# Fitting an antibody to an acyl carrier protein

The site on this Paenibacillus acyl carrier protein poses a mixed chemical problem. Its helices expose phenylalanine, valine and alanine, with aspartates and a lysine nearby. An antibody Fv has to cover nonpolar surface without leaving charged groups cut off from both water and bonding partners. All structures and outcomes here are computed predictions, not measurements.

Target sequence: MDNELKQKVIEIVMTVTKLEKTPAEQEILPIDSFASVAIIVKLEDDFSIMFDDKDLVLDNFLSIGSIVNMVTEKKSLVS

Starting Fv: VH: QVQLQQSGPRLVRPSQTLSLTCAISGDSVSSAGIFWNWIRQSPSRGLEWLGYTLYLESWINDYAVSVKSRITVNPDTSRNQFTLQLNSVTPEDTALYYCARTFQLTDKVYWGQGTLVTVSS VL: QSALTQPASVSGSPGQSITISCTGTSSDIGFWPYVSWYQQHPDKAPKVLLYYVSNRASGVSSRFSGSKSGNTASLTISGLQAEDQADYHCSSVNDKGHAVFGGGTKLTVL

Backbone model:
């Protein structure tokens, strides 16, 4: 998977969550409803993608790994 | 285009419940990740956020500390609207009430027309 | 008492620049980078001017700009015009994910 994409996802997550240490890729993120929406909006803006209602399910945004997978899939559909 | 249309009484007696409705067109109240808010405005307090309802896999509500014990915000998917219920009102609840669609994170912010509610006997 | 402090009024002449400040605690305005500014003309609902500190909403003139340093956000209006006479509100998101507002600033264009 693209390391540049992963690092950009990590940067977004760390900015929104204010965590002191980068979570493990499969670690469940400690986010509330506002933080979840903030991550979604930032991902759409930074990657020039749009998530559909069916993409916006809890399992897709639980971890850095889940987010990287979703962004990767969504970018391939745009290009 | 998203439009929010408010309705409800303009006069409420002290100790009663204030109930307002916000009807949505051009969007769905159950659209994922959209905050549906109630905000009020008065000369003494300015703009004051009261609470929201949000759908993100399930319905999530949050409320301002100042009203948390008295407030409920409910979605109604069948009518595509959301409501404010504020219990045990006093004259200090007199204000211009707005509903608003907002991400707080973008410029896709839409406000209802406002409802001036007077609480007096 | 408003969570964020704005000056009650500001005035300027056409063509001048003015700046409106918005200050709060670390938890009220220092936690998130989400500061918005709203313009409100009499008898109208507020209209978003800026979001995310400095991003202009669609259709908003480049005369409006925003910044934030520490716990203080600023709205700057350059090249003042008569139509800029309005109330201006800042908003942030606190550490609980709740929207908070300033007390509002009445701008008079002389």
């Amino acid at each position: 998977m693209d390391n540049e994409l992963k690092q950009k996802v990590i940067e977004i997550v760390m900015t929104v969550t204010k965590l002191e240490k980068t979570p493990a890729e499969q670690e469940i993120l400690p986010i509330d409803s506002f933080a979840s929406v903030a991550i979604i909006v930032k991902l759409e803006d930074d990657f020039s993608i749009m998530f559909d209602d069916k993409d916006l399910v809890l399992d897709n945004f639980l971890s850095i790994g889940s987010i990287v997978n979703m962004v990767t899939e969504k970018k391939s559909l745009v290009s | 285009q998203v439009q929010l249309q408010q309705s409800g009484p303009r006069l409420v007696r002290p100790s009663q419940t204030l109930s307002l409705t916000c009807a949505i067109s051009g969007d769905s109240v159950s659209s994922a990740g959209i905050f549906w808010n109630w905000i009020r405005q008065s000369p003494s307090r300015g703009l004051e956020w009261l609470g929201y309802t949000l759908y993100l896999e399930s319905w999530i509500n949050d409320y301002a500390v100042s009203v948390k014990s008295r407030i409920t915000v409910n979605p109604d998917t069948s009518r595509n609207q959301f409501t404010l219920q504020l219990n045990s009102v006093t004259p200090e609840d007199t204000a211009l009430y707005y509903c608003a669609r907002t991400f707080q994170l973008t410029d896709k912010v839409y406000w209802g027309q406002g409802t001036l509610v007077t609480v007096s006997s | 008492q408003s969570a964020l402090t704005q000056p009650a009024s500001v005035s300027g002449s056409p063509g001048q620049s003015i700046t409106i400040s918005c200050t709060g605690t670390s938890s009220d305005i220092g936690f998130w980078p989400y500061v918005s500014w709203y313009q409100q003309h009499p008898d109208k609902a507020p209209k978003v001017l800026l979001y995310y500190v400095s991003n202009r909403a669609s259709g908003v003139s480049s005369r409006f700009s925003g910044s934030k340093s520490g716990n203080t956000a600023s709205l700057t209006i350059s090249g003042l015009q008569a139509e800029d006479q309005a109330d201006y509100h800042c908003s942030s998101v606190n550490d609980k994910g709740h929207a908070v507002f300033g007390g509002g600033t009445k701008l008079t264009v002389l």

HC and LC mark the antibody's heavy and light chains, each numbered sequentially rather than by an antibody scheme. Every variant is built on and compared with the reference, the best design so far.

## CDR-H2, CDR-H3 and the light chain

HC E57G + HC F103L + LC W32Y ranks higher than the start and becomes the reference. The start has no reliably predicted binding mode. Now HC G57 forms a backbone-to-backbone hydrogen bond with target L56, HC L103 rests against target V41, and LC Y32 hydrogen-bonds to target D32. Removing a glutamate may help against an acidic protein, but the three changes cannot be credited separately.

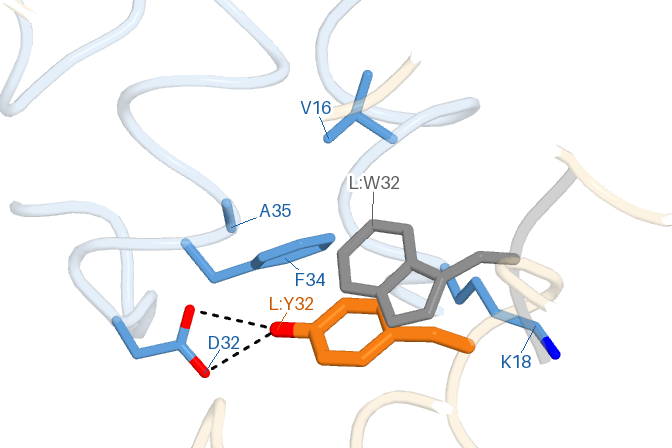
LC W32Y near target K18, D32 and F34, with the old side chain gray, the new one orange and target residues blue. Here and below, any dashes link polar atoms that lie close in one sampled model; the text counts only contacts that most of the models share.

HC L56V + HC L103I + LC V93L is a large predicted loss. In the reference, HC L56 meets target V37 and L56, HC L103 meets target V41, and LC V93 meets target F34. The variant cannot be placed with confidence. All three replacements remain hydrophobic, which suggests that shape matters at one or more positions.

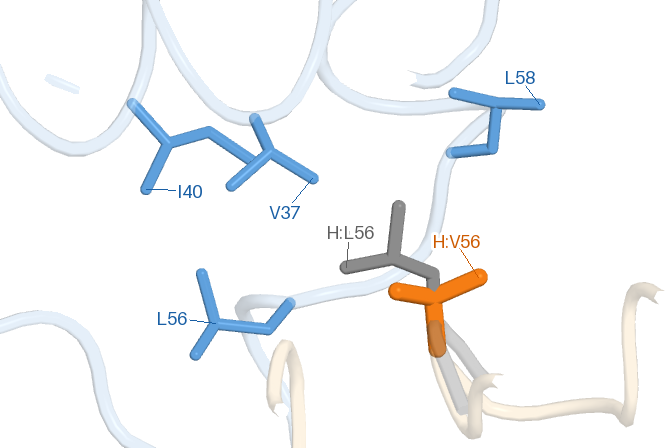
HC L56V, overlaid on the reference pose, with target V37, L56 and L58.

LC G97S is a predicted gain and is carried forward. Glycine hydrogen-bonds to target D32 through its backbone; serine also bonds to that aspartate and adds contact with target F34. That pairing may outweigh the hydrogen bonds lost elsewhere: HC G57 to target L56, LC G30 to target K18, and LC Y32 to target D32.

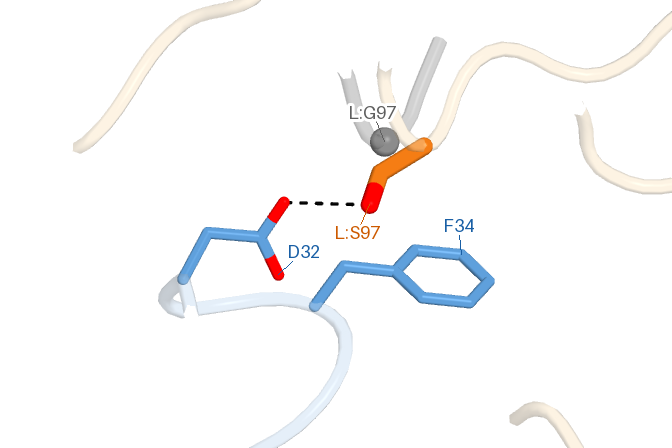
LC G97S beside target D32 and F34.

With LC F31N, the Fv is expected to be a much weaker binder. The phenylalanine only grazes target K18, yet the variant has no dependable pose. So slight a contact does not explain the result.

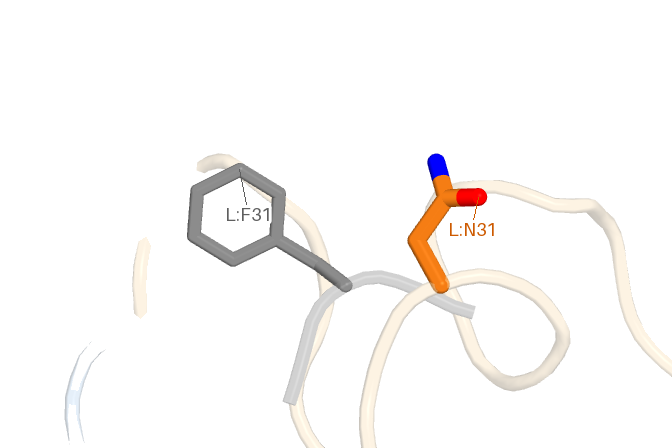
LC F31N, overlaid on the reference pose, with no target residue close enough to draw.

## Loops around target F34, V37 and L56

HC L56I ranks far lower. Leucine nestles among target V37, L56 and L58, whereas isoleucine leaves the complex uncertain. The two are equal in size, so moving the branch closer to the backbone probably spoils the fit or the loop's conformation.

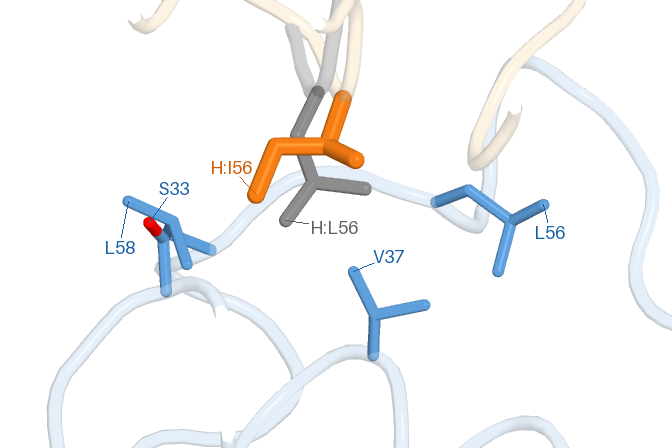
HC L56I, overlaid on the reference pose, among target V37, L56 and L58.

HC L56Y + HC Q104F + HC T106M brings a large predicted loss, with no trustworthy pose. In the reference, HC Q104 lies against target F34, V37 and A38 and hydrogen-bonds to the target F34 backbone, while HC T106 brushes target V41. Tyrosine may be too bulky for the HC L56 site, though either other change could contribute.

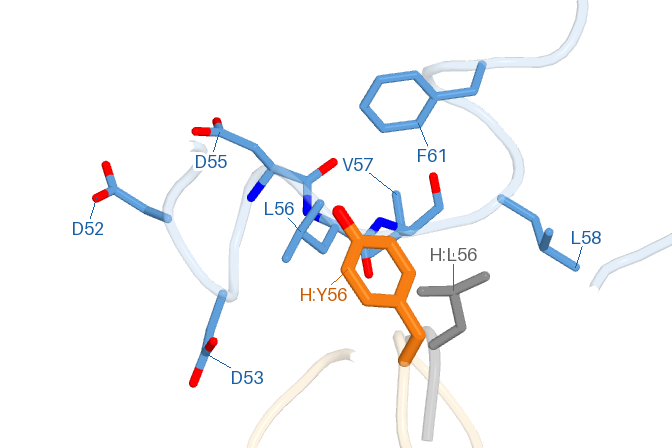
HC L56Y, overlaid on the reference pose, near target D53, L56, L58 and F61.

HC G57I + LC Y34T + LC Y52L ranks far worse, and its placement is unresolved. Of the original residues, LC Y34 presses against target F34, HC G57 skims target L56 and V57, and LC Y52 just reaches target T15. Lost aromatic packing and crowding at the glycine are both plausible causes.

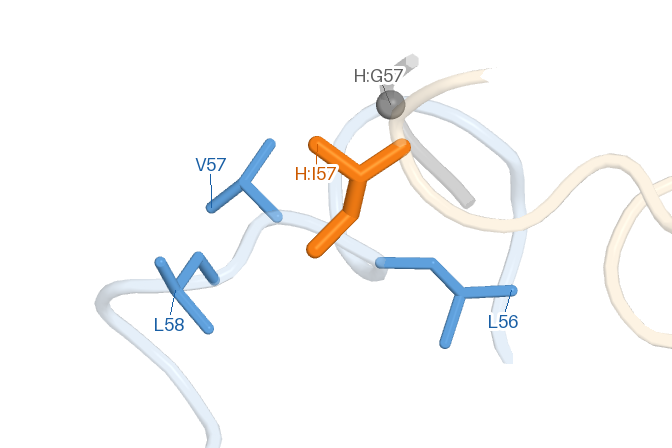
HC G57I with target L56, V57 and L58.

LC S97R is expected to give a weaker binder. The Fv docks differently: in place of serine's contacts with target D32 and F34, arginine lies along target V37 and V41, forms a salt bridge with target E44 and hydrogen-bonds to the target F51 backbone. The long side chain may not fit the serine's site, despite the opposite charge waiting there.

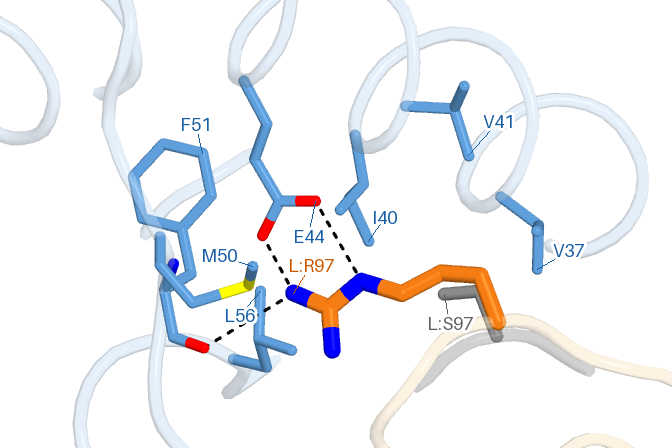
LC S97R, with the old binder overlaid on the new pose, near target V37, V41, E44 and F51.

HC G33S + HC L56M + LC F31L ranks much lower, and no clear binding mode emerges. HC G33 and LC F31 have only glancing contacts, with target V37 and K18 respectively. Replacing the well-packed HC L56 with flexible methionine is a likely contributor, but this variant does not isolate it.

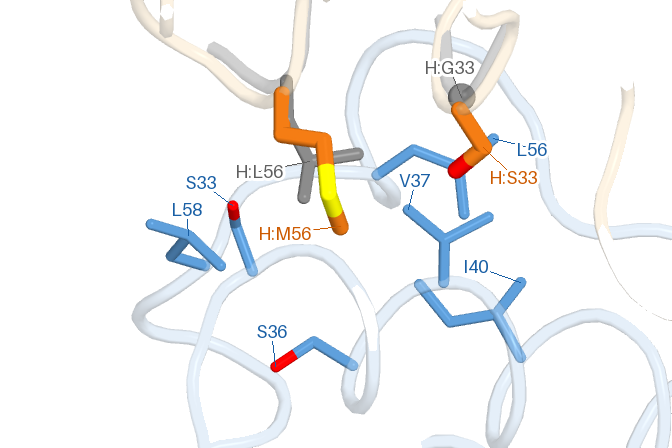
HC L56M + HC G33S, overlaid on the reference pose, with target S33, V37, L56 and L58.

## CDR-H3 and the helical face

HC Q104P produces a large predicted gain and joins the reference. Proline keeps glutamine's contacts with target F34, V37 and A38 but gives up the hydrogen bond to the target F34 backbone. Its compact, nonpolar ring may suit this hydrophobic face better. Proline also restricts backbone rotation, which could hold the loop in its binding shape.

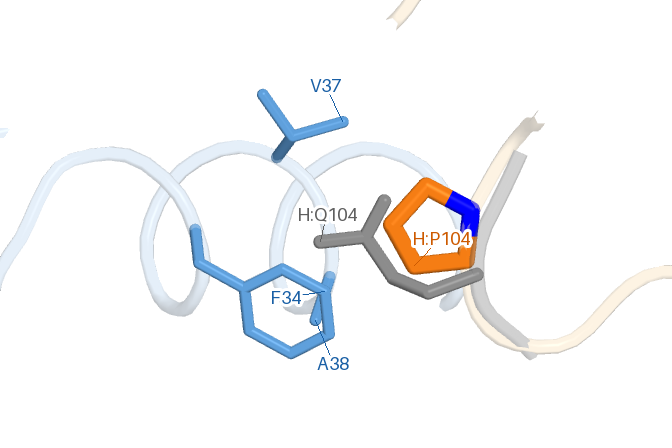
HC Q104P against target F34, V37 and A38.

HC I60Y + HC V109D + LC F31S ranks lower. HC Y60 keeps isoleucine's contact with target S33 and adds target L58, LC S31 makes a backbone hydrogen bond to target K18, and neither residue at HC 109 touches the target consistently. Meanwhile, HC L103 trades target V41 for F34, and HC L105 takes over target F34 and V37 from HC P104. This rearrangement of CDR-H3 may cost more than the new contacts return.

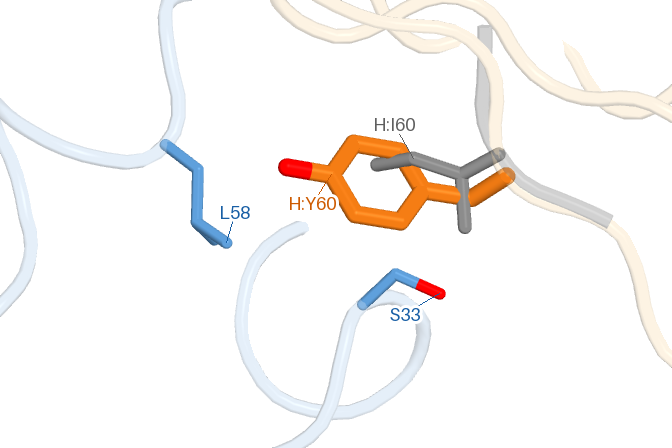
HC I60Y beside target S33 and L58.

HC T106F is a predicted loss. Phenylalanine packs against target V41, which threonine hardly reaches. HC L105 shifts from target A38 to V41, LC Y32 gains contact with target F34, and LC Y34 loses its hydrogen bond to the target V16 backbone. The larger ring seems to gain its contact by disturbing others.

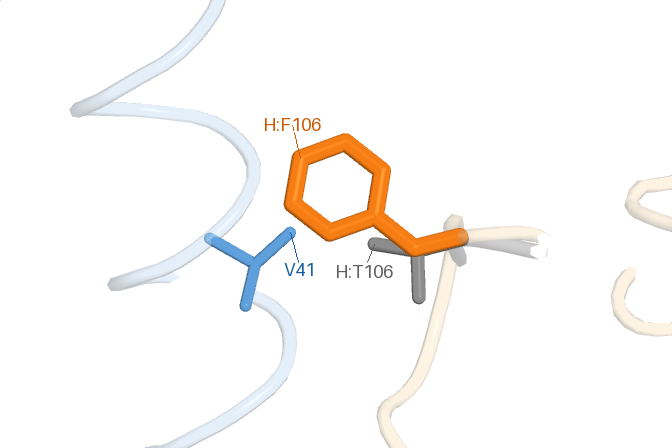
HC T106F next to target V41.

## The charged rim

LC F31N, made on the current reference, ranks about the same. Asparagine makes fuller contact with target K18 than phenylalanine does, while LC Y34 gains target A38 and LC Y52 gains target K42. Only HC Q104P separates this variant from the earlier LC F31N, so the proline appears to make the interface more tolerant. The reference keeps LC F31.

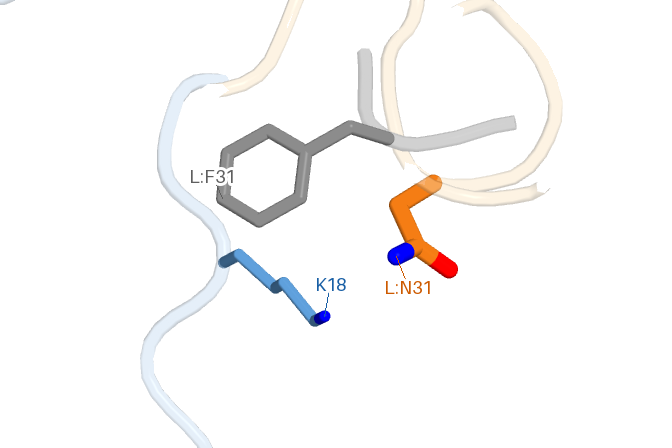
LC F31N beside target K18.

LC K96Y leaves the ranking essentially level and is not kept. Lysine and tyrosine both make only marginal contact with target D32, suggesting that the positive charge contributes little here.

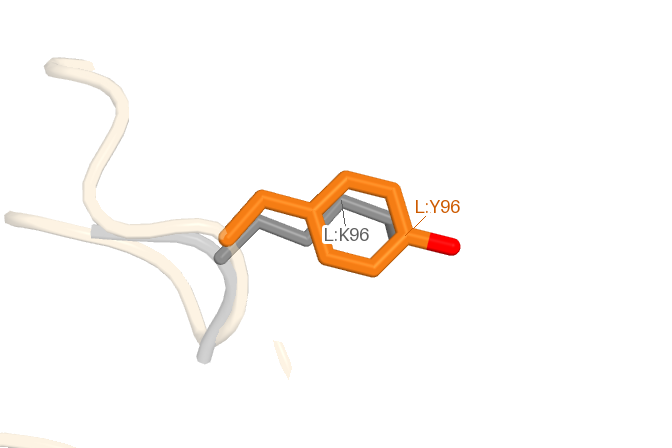
LC K96Y, with no target residue near enough to draw.

HC A32H is expected to make a far weaker binder. Alanine and histidine both contact target D53 and L56, so the contacts alone give no explanation. The larger, polar ring may be harder to accommodate.

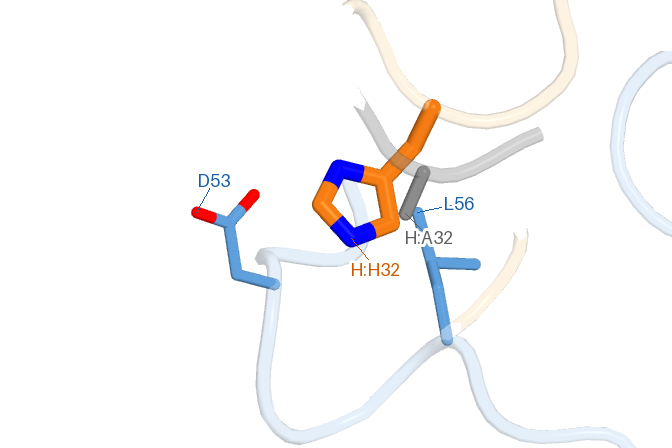
HC A32H with target D53 and L56.

## The whole interface

The best design overall is HC E57G + HC F103L + HC Q104P + LC W32Y + LC G97S. It ranks far higher than the start and has a confidently predicted interface.

Final Fv: VH: QVQLQQSGPRLVRPSQTLSLTCAISGDSVSSAGIFWNWIRQSPSRGLEWLGYTLYLGSWINDYAVSVKSRITVNPDTSRNQFTLQLNSVTPEDTALYYCARTLPLTDKVYWGQGTLVTVSS VL: QSALTQPASVSGSPGQSITISCTGTSSDIGFYPYVSWYQQHPDKAPKVLLYYVSNRASGVSSRFSGSKSGNTASLTISGLQAEDQADYHCSSVNDKSHAVFGGGTKLTVL

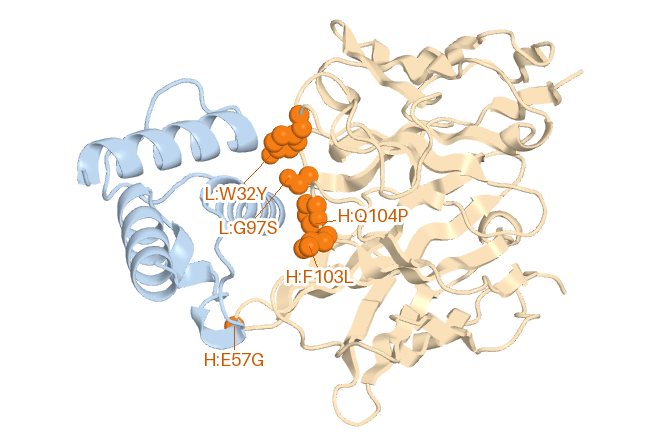
The final complex, with the target pale blue, the binder pale orange and side chains that differ from the start as orange spheres.

The predictions favor closely fitted nonpolar side chains over target F34, V37, A38 and V41. Proline at HC 104, flanked by HC L103 and L105, covers this face, supported by HC F35, HC L54 and LC V93. Toward target L56, they favor leucine at HC 56 and small alanine at HC 32, while HC I60 covers target S33.

At the polar edge, the favored design combines packing with hydrogen bonds. LC S97 bonds to target D32 and LC Y34 to the target V16 backbone, and both touch target F34. LC Y32 lies against target T17 and K18.

The predictions argue against isoleucine at HC 56, histidine at HC 32, phenylalanine at HC 106 and arginine at LC 97. On this target, they favor preserving the fit of the hydrophobic center over reaching for extra contacts with larger side chains.